User: Which surface of the target does this nanobody cover? The target is a DUF35 domain-containing protein from Micromonosporaceae.

Target sequence: MDAGRVWRLYHRGELVGEIDEQSHDFPWTYGRFRPLPGFEPLRPLFVARSAALDADDDETMIRIGDEIRAAVTMTHPDGRPVAEFLLSIEDDEAGFRWHDEPFEDG

Starting nanobody: EVQLVESGGGLVQPGGSLTLSCAASGFTFSSYDMAWYRQAPGKKRELVAYITSGGYPSYMKSVKGRFTISRDNAKNSVYLQMNSLRAEDTAVYYCAADLLPGRPSYWGQGTLVTVSS

A model of the two together, with the target as the first chain:
């Protein structure tokens, strides 16, 4: 059953993209990325990181990853902010892991 | 050259404890997420425990509450404290380093843990 869970990305307080959650492969969550117009200024960062990966350039990948975390904030489907994340976006696919403060096991 | 070297594996009785260690060199350790995977005979490799570059741990359900992952950036090391060991924990345990979701950059050679009476 599709849970309909949508994660949201913001830049300077503006919603710039949404991720429709599709699958999990612990600790990773995967989904379909839907950009909004405000994402276009950010797209070069994700493209440049993919290029650095193809070139096995770990220093550049780390630097760009830091730039993305500085430029982007993420919220859970229920709107709570994500404290820390590692995010990959390629075309219309997103993969990420996150963490927040400790929570009760469900 | 990148190296991840696991140690601490061995034979232990059910209910026992072991501490695994992984010493890293050749890369910027503090920038990587770190993980422990395991592979039992005839099974696929599975992620057991994960610790972010910021030090936040997570675990597969079957080990939560029994295993603890930690890291020491000053020693370039990651650890797995394994308590209340069960026969199903028998496996070769691998240390891994991650910069992107689902794509571990580096792997160790593995250390064997055997849990038997």
């Amino acid at each position: 059953m599709d849970a309909g869970r949508v994660w949201r990305l913001y830049h300077r307080g503006e919603l710039v993209g949404e991720i429709d959650e599709q699958s999990h492969d612990f600790p990773w969550t995967y989904g379909r990325f839907r950009p909004l117009p405000g994402f276009e200024p950010l797209r070069p960062l994700f493209v440049a990181r993919s290029a650095a990966l193809d070139a096995d350039d770990d220093e550049t990948m780390i630097r760009i990853g830091d730039e993305i975390r500085a430029a982007v904030t993420m919220t859970h489907p229920d709107g709570r902010p994500v404290a820390e994340f590692l995010l990959s976006i390629e075309d219309d696919e997103a993969g990420f892991r996150w963490h927040d403060e400790p929570f009760e096991d469900g | 050259e990148v190296q991840l070297v696991e140690s601490g594996g061995g034979l232990v009785q059910p209910g026992g404890s072991l501490t695994l260690s992984c010493a890293a060199s050749g890369f910027t350790f503090s920038s990587y997420d770190m993980a422990w995977y395991r592979q039992a005979p005839g099974k696929k490799r599975e992620l057991v425990a994960y610790i972010t570059s910021g030090g936040y741990p997570s675990y597969m359900k079957s080990v939560k509450g029994r295993f603890t992952i930690s890291r020491d950036n000053a020693k370039n090391s990651v650890y797995l404290q394994m308590n209340s060991l069960r026969a199903e924990d028998t496996a070769v345990y691998y240390c891994a380093a991650d910069l992107l979701p689902g794509r571990p950059s580096y792997w160790g050679q593995g250390t064997l843990v055997t849990v038997s009476s």

Expert: It covers a patch of strands and loops, including target Phe26, Pro27, Trp28, Arg97 and His99, and a helical patch bearing target Leu53, Asp58, Met61 and Ile62. The binder's CDR2 loop lies on the first, while CDR1 and CDR3 reach both. Numbering runs sequentially along each chain, not by an antibody scheme. The structures are computed rather than measured, so every effect on binding is a prediction.

User: What does Ser105Tyr in CDR3 do?

Expert: It is predicted to be harmless but no improvement, so the starting design remains the baseline. Serine has no steady contact, and tyrosine only grazes target Pro27 and Trp28, probably burying too little surface to matter.

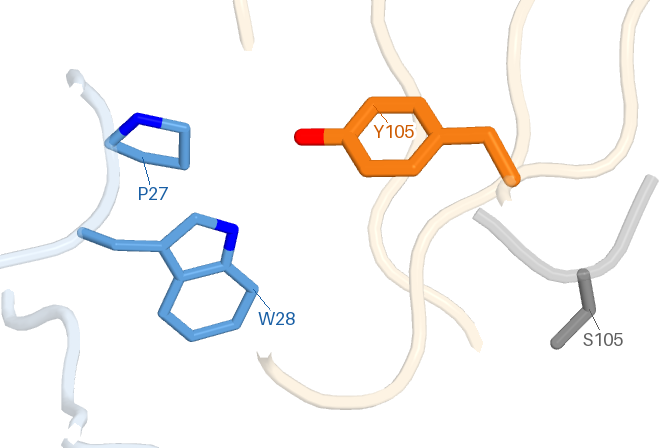
Ser105Tyr, with the old side chain gray, the new one orange, and target Pro27 and Trp28 blue. These views use one predicted model apiece and draw its polar contacts as dashes; some don't hold up in repeat predictions, and the text doesn't count them.

User: And Ser58Asp in CDR2?

Expert: This mutation is predicted to be helpful and joins the baseline. Aspartate keeps serine's contact with target Phe26 and adds His99. Binder Tyr50 also gains contact with both, including a hydrogen bond to His99, so the benefit may be partly indirect.

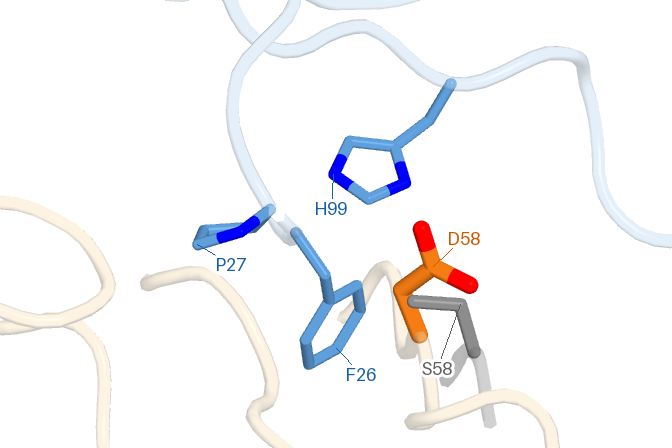
Ser58Asp beside target Phe26, Pro27 and His99.

User: What about Tyr32Arg in CDR1?

Expert: It is predicted to be harmful. Tyrosine hydrogen-bonds to target Asp58 and rests against it and Ile62. Arginine forms a salt bridge with that aspartate, but the pose shifts, and the charge pair apparently cannot replace the ring's packing.

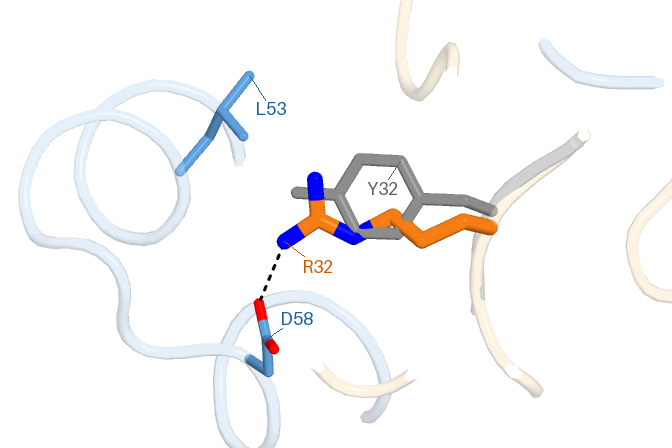
Tyr32Arg near target Leu53 and Asp58, with the old binder laid onto the new pose.

User: How does Tyr50Leu in CDR2 fare?

Expert: The predicted effect is very harmful. Tyrosine touches target Phe26, Pro27, Arg97 and His99 and hydrogen-bonds to the histidine. With leucine, which lacks both ring and hydroxyl, the binder cannot be placed reliably.

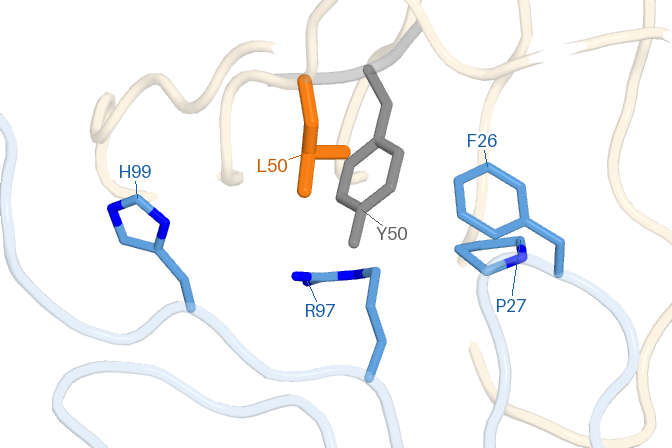
Tyr50Leu with target Phe26, Pro27, Arg97 and His99.

User: And Pro101Leu in CDR3?

Expert: This step is predicted to be strongly harmful. Proline nestles against target Pro27, Trp28, Leu86 and Arg97, with a backbone hydrogen bond to Trp28. Leucine touches target Trp28, Ser88 and Gly95 without that bond. Proline's rigid ring may hold the loop in a shape that fits.

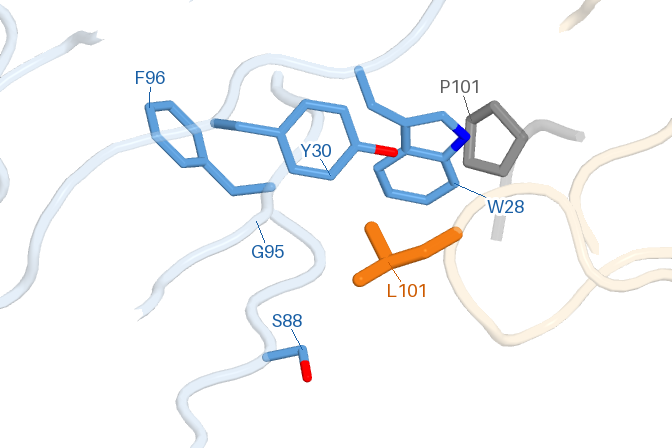
Pro101Leu near target Trp28, Ser88 and Gly95, with the old binder laid onto the new pose.

User: What happens with Ser31Tyr in CDR1?

Expert: It is predicted to be harmful. Either residue touches target Ile62, so the larger ring finds no new partner. The pose shifts, and binder Tyr50 loses target Phe26 and Arg97, suggesting that bulk here displaces other parts of the interface.

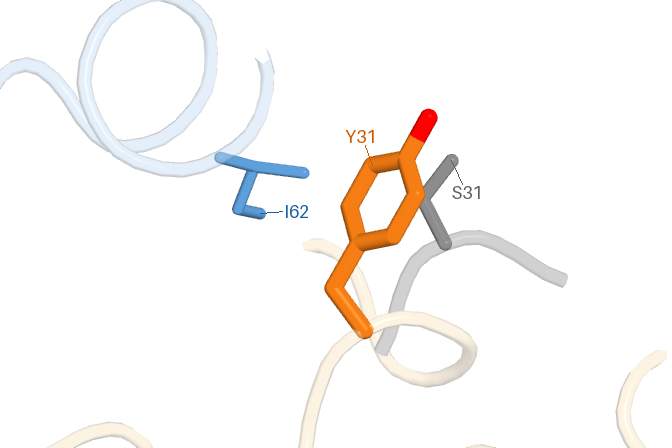
Ser31Tyr beside target Ile62.

User: What about Pro101Arg?

Expert: Arginine here is predicted to be very harmful. No dependable pose emerges to replace proline's fit around target Trp28. Like leucine, it gives up the backbone constraint, and it also brings charge to a largely nonpolar spot.

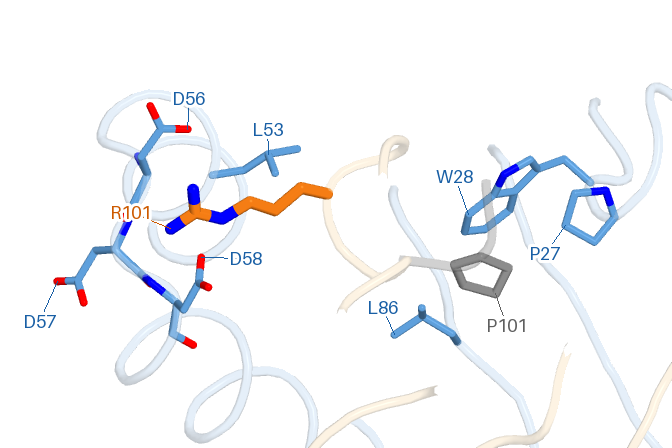
Pro101Arg laid onto the earlier pose, with target Pro27, Trp28, Asp56 and Leu86.

User: And Arg103Asn in CDR3?

Expert: The prediction is that it is harmful. Arginine lies against target Leu53, while the shorter asparagine makes no lasting contact. Binder Tyr50 also loses target Phe26 and His99, which may add to the cost.

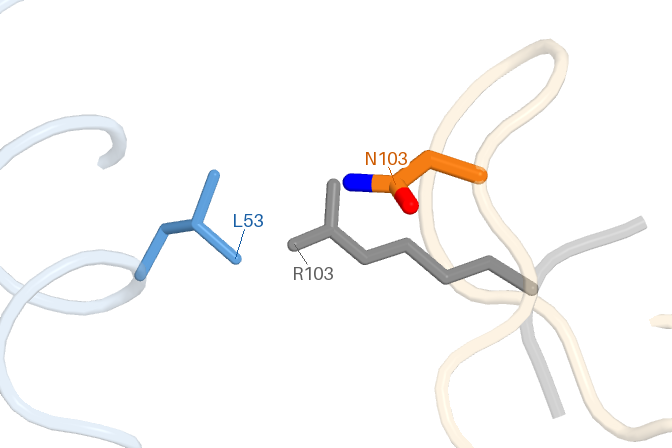
Arg103Asn beside target Leu53.

User: What does Thr52Leu do in CDR2?

Expert: It is predicted to be severely harmful. Threonine hydrogen-bonds to target Glu84 and touches Arg97 and His99. Leucine keeps the latter two but loses Glu84, and binder Tyr50 and Tyr56 lose hydrogen bonds to target His99 and Glu101. A larger, greasy side chain seems ill suited to this polar patch.

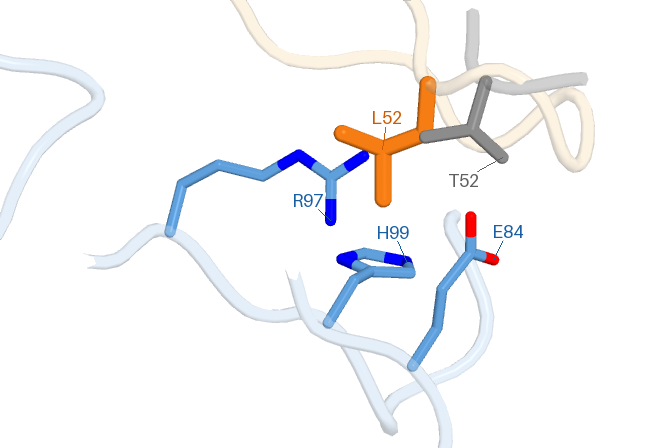
Thr52Leu among target Glu84, Arg97 and His99.

User: And Thr52His?

Expert: Histidine is predicted to be harmful, though less so than leucine. It still touches target Glu84 and His99, but its hydrogen bond goes to Arg97 instead of Glu84, and the pose shifts. Both small size and polarity appear to matter here.

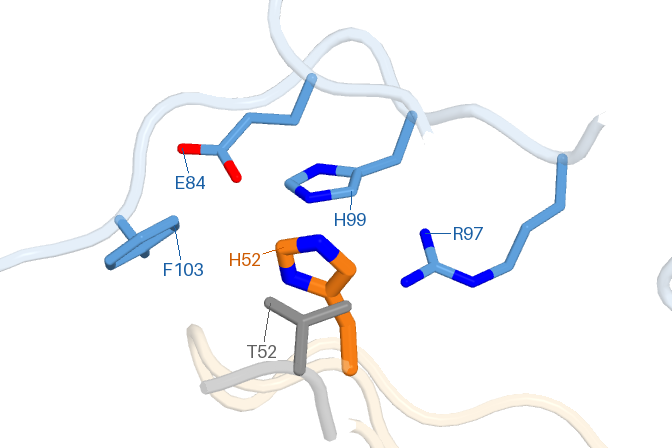
Thr52His among target Glu84, Arg97, His99 and Phe103.

User: How about Tyr50Ser?

Expert: This mutation is predicted to be very harmful, leaving the binder's placement uncertain. Serine has a hydroxyl but is presumably too short to span the target surface from Phe26 to His99 as tyrosine does.

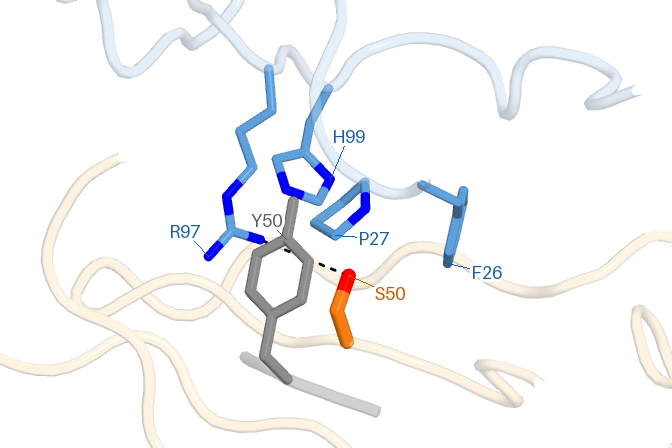
Tyr50Ser with target Phe26, Pro27, Arg97 and His99.

User: What comes of Asp58Thr on the binder?

Expert: It is predicted to be harmful. Threonine keeps target Phe26 but loses His99, and the pose shifts. The original serine also lacks that histidine contact, suggesting that a carboxylate suits this site better than a small alcohol.

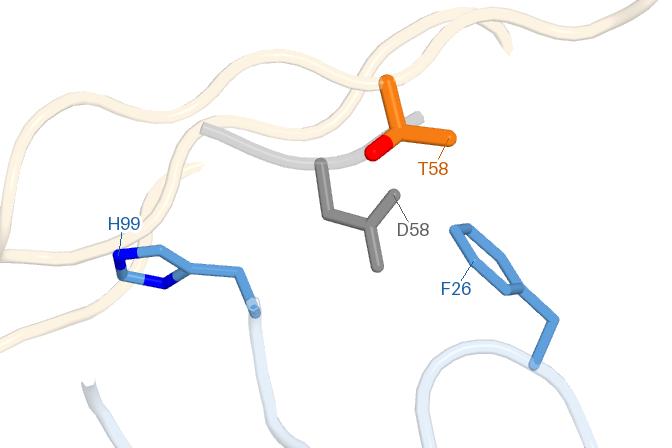
Binder Asp58Thr beside target Phe26 and His99.

User: And Tyr50Phe?

Expert: Removing the hydroxyl is predicted to be harmful. Phenylalanine preserves the packing against target Phe26, Pro27, Arg97 and His99 but cannot make the hydrogen bond. Since leucine and serine cost more, the ring probably does much of the work, with the hydroxyl adding to it.

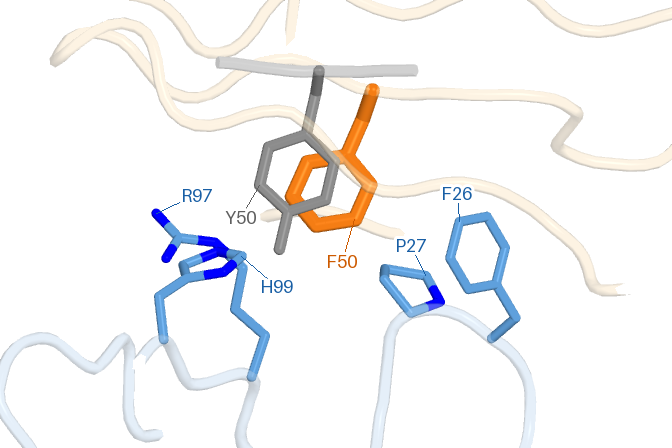
Tyr50Phe with target Phe26, Pro27, Arg97 and His99.

User: What about Arg103Met?

Expert: This step is predicted to be harmful. Methionine touches target Leu53 just as arginine does, so local contacts do not explain it. As with asparagine, the positive charge goes and binder Tyr50 loses target His99; either might contribute.

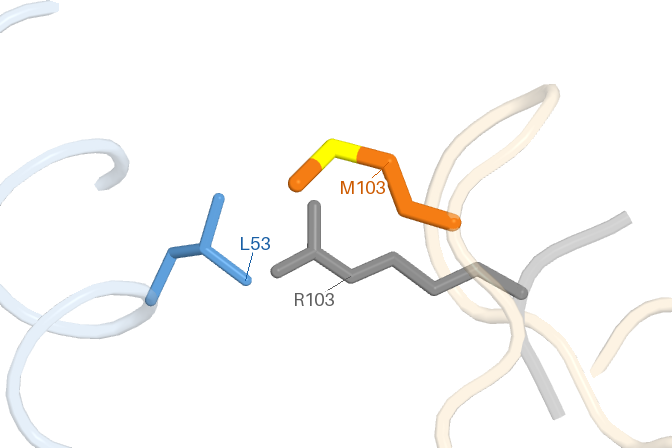
Arg103Met beside target Leu53.

User: How does Asp98Phe in CDR3 fare?

Expert: It is predicted to be very helpful and enters the baseline alongside Ser58Asp. Aspartate has no steady contact in the preceding baseline, whereas phenylalanine settles against target Trp28, plausibly burying nonpolar surface where a charge offers little. Binder Tyr50 also gains target Trp28, and binder Leu100 and Pro101 reach target Arg49 and Leu87, respectively. Tyr50 gives up target Phe26 and His99, so its hydrogen bond is not indispensable.

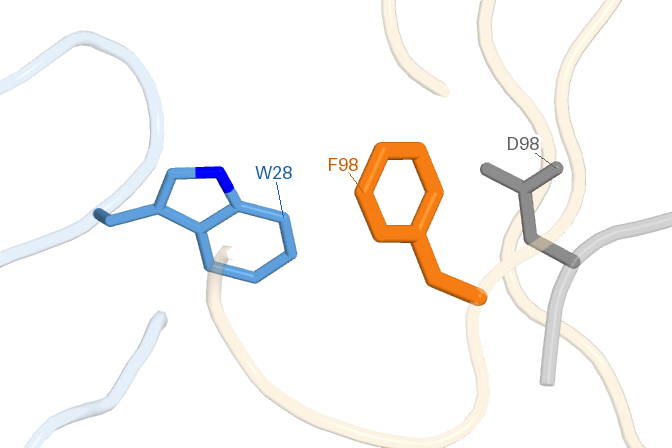
Asp98Phe beside target Trp28.

User: What does Ser105Tyr do on this baseline?

Expert: Now it is predicted to be helpful, and it is carried forward. Serine has no stable partner, but tyrosine lies against target Leu53, Asp58 and Met61 and hydrogen-bonds to Asp56, taking over the Leu53 contact from binder Leu100 and Arg103. The same mutation is neutral in the starting design, so its value seems to depend on Ser58Asp, Asp98Phe or both.

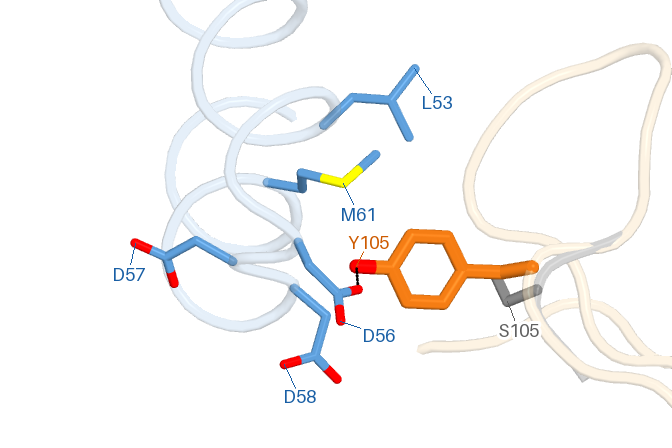
Ser105Tyr among target Leu53, Asp56, Asp58 and Met61.

User: And Phe27Arg in CDR1?

Expert: The swap is predicted to be harmless, with no real gain, and the baseline stays. Phenylalanine only brushes target Asp58, while arginine forms a salt bridge with target Glu59. The cost of taking water from both charges may offset their attraction.

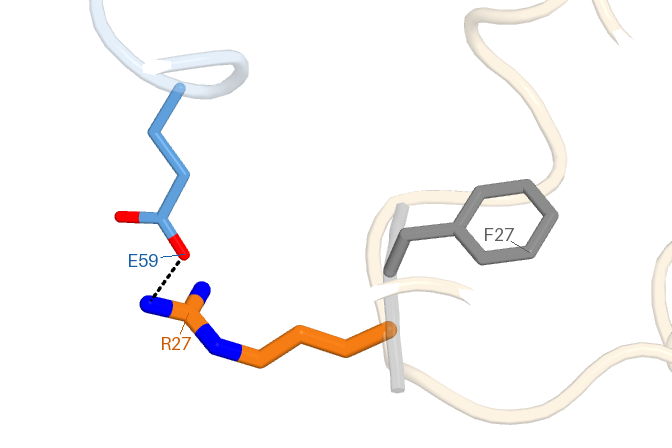
Phe27Arg near target Glu59, with the old binder laid onto the new pose.

User: What about Gly102Tyr in CDR3?

Expert: It is predicted to be harmful. Glycine skims target Trp28 and Tyr30, whereas tyrosine presses against both and Gly95, and hydrogen-bonds to the target backbone at Ala94 and Gly95. These added contacts do not explain the result; the loop may need a conformation that glycine adopts more easily.

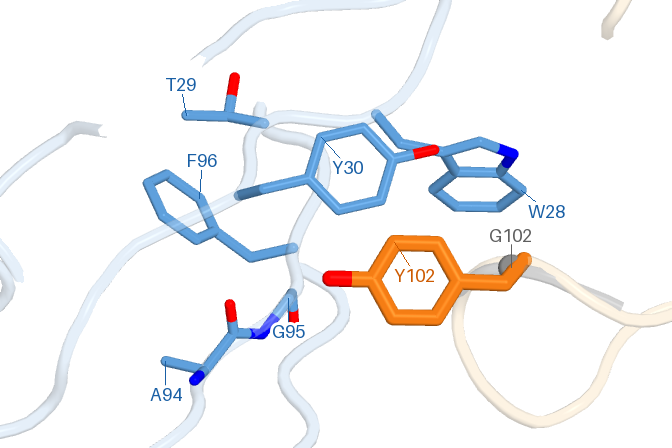
Gly102Tyr among target Trp28, Tyr30, Ala94 and Gly95.

User: And Tyr105Lys?

Expert: Lysine is predicted to be harmful here. It forms salt bridges with target Asp56 and Asp58 but loses tyrosine's contacts with Leu53 and Met61. Covering those nonpolar side chains appears to be worth more than pairing the charges.

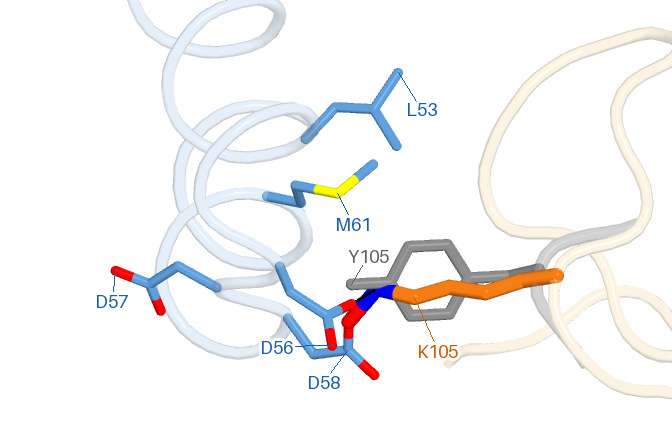
Tyr105Lys among target Leu53, Asp56, Asp58 and Met61.

User: Which design is best overall?

Expert: The one carrying Ser58Asp, Asp98Phe and Ser105Tyr. It is predicted to be far better than the start, with a confidently modelled interface.

Its sequence: EVQLVESGGGLVQPGGSLTLSCAASGFTFSSYDMAWYRQAPGKKRELVAYITSGGYPDYMKSVKGRFTISRDNAKNSVYLQMNSLRAEDTAVYYCAAFLLPGRPYYWGQGTLVTVSS

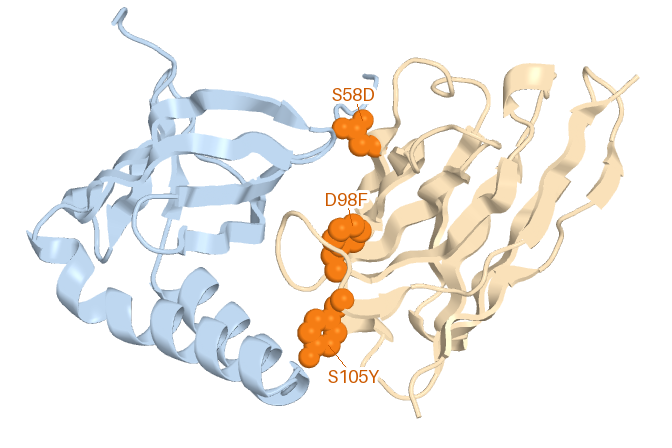
The whole complex, with the target pale blue, the binder pale orange, and the Ser58Asp, Asp98Phe and Ser105Tyr side chains as orange spheres.

User: What does this target want from a binder?

Expert: The predictions favor aromatic cover on both patches: binder Phe98 and Tyr50 against target Trp28, and, with the other two mutations present, binder Tyr105 across target Leu53 and Met61, hydrogen-bonding to Asp56. In CDR2 they favor small, polar Thr52 near target Arg97 and His99, and an aspartate at binder position 58 beside target Phe26. In CDR3 they favor keeping rigid Pro101 and flexible Gly102, and Arg103 does better than either replacement.

Binder Tyr32 hydrogen-bonds to target Asp58. Binder Asp33 pairs with target Arg97, and binder Leu99 and Leu100 cover target Met61, though no step tests those three binder positions.

The predictions argue against removing the ring at binder position 50, replacing Pro101, adding bulk at 31, 52 or 102, and trading the tyrosines at 32 or 105 for salt bridges.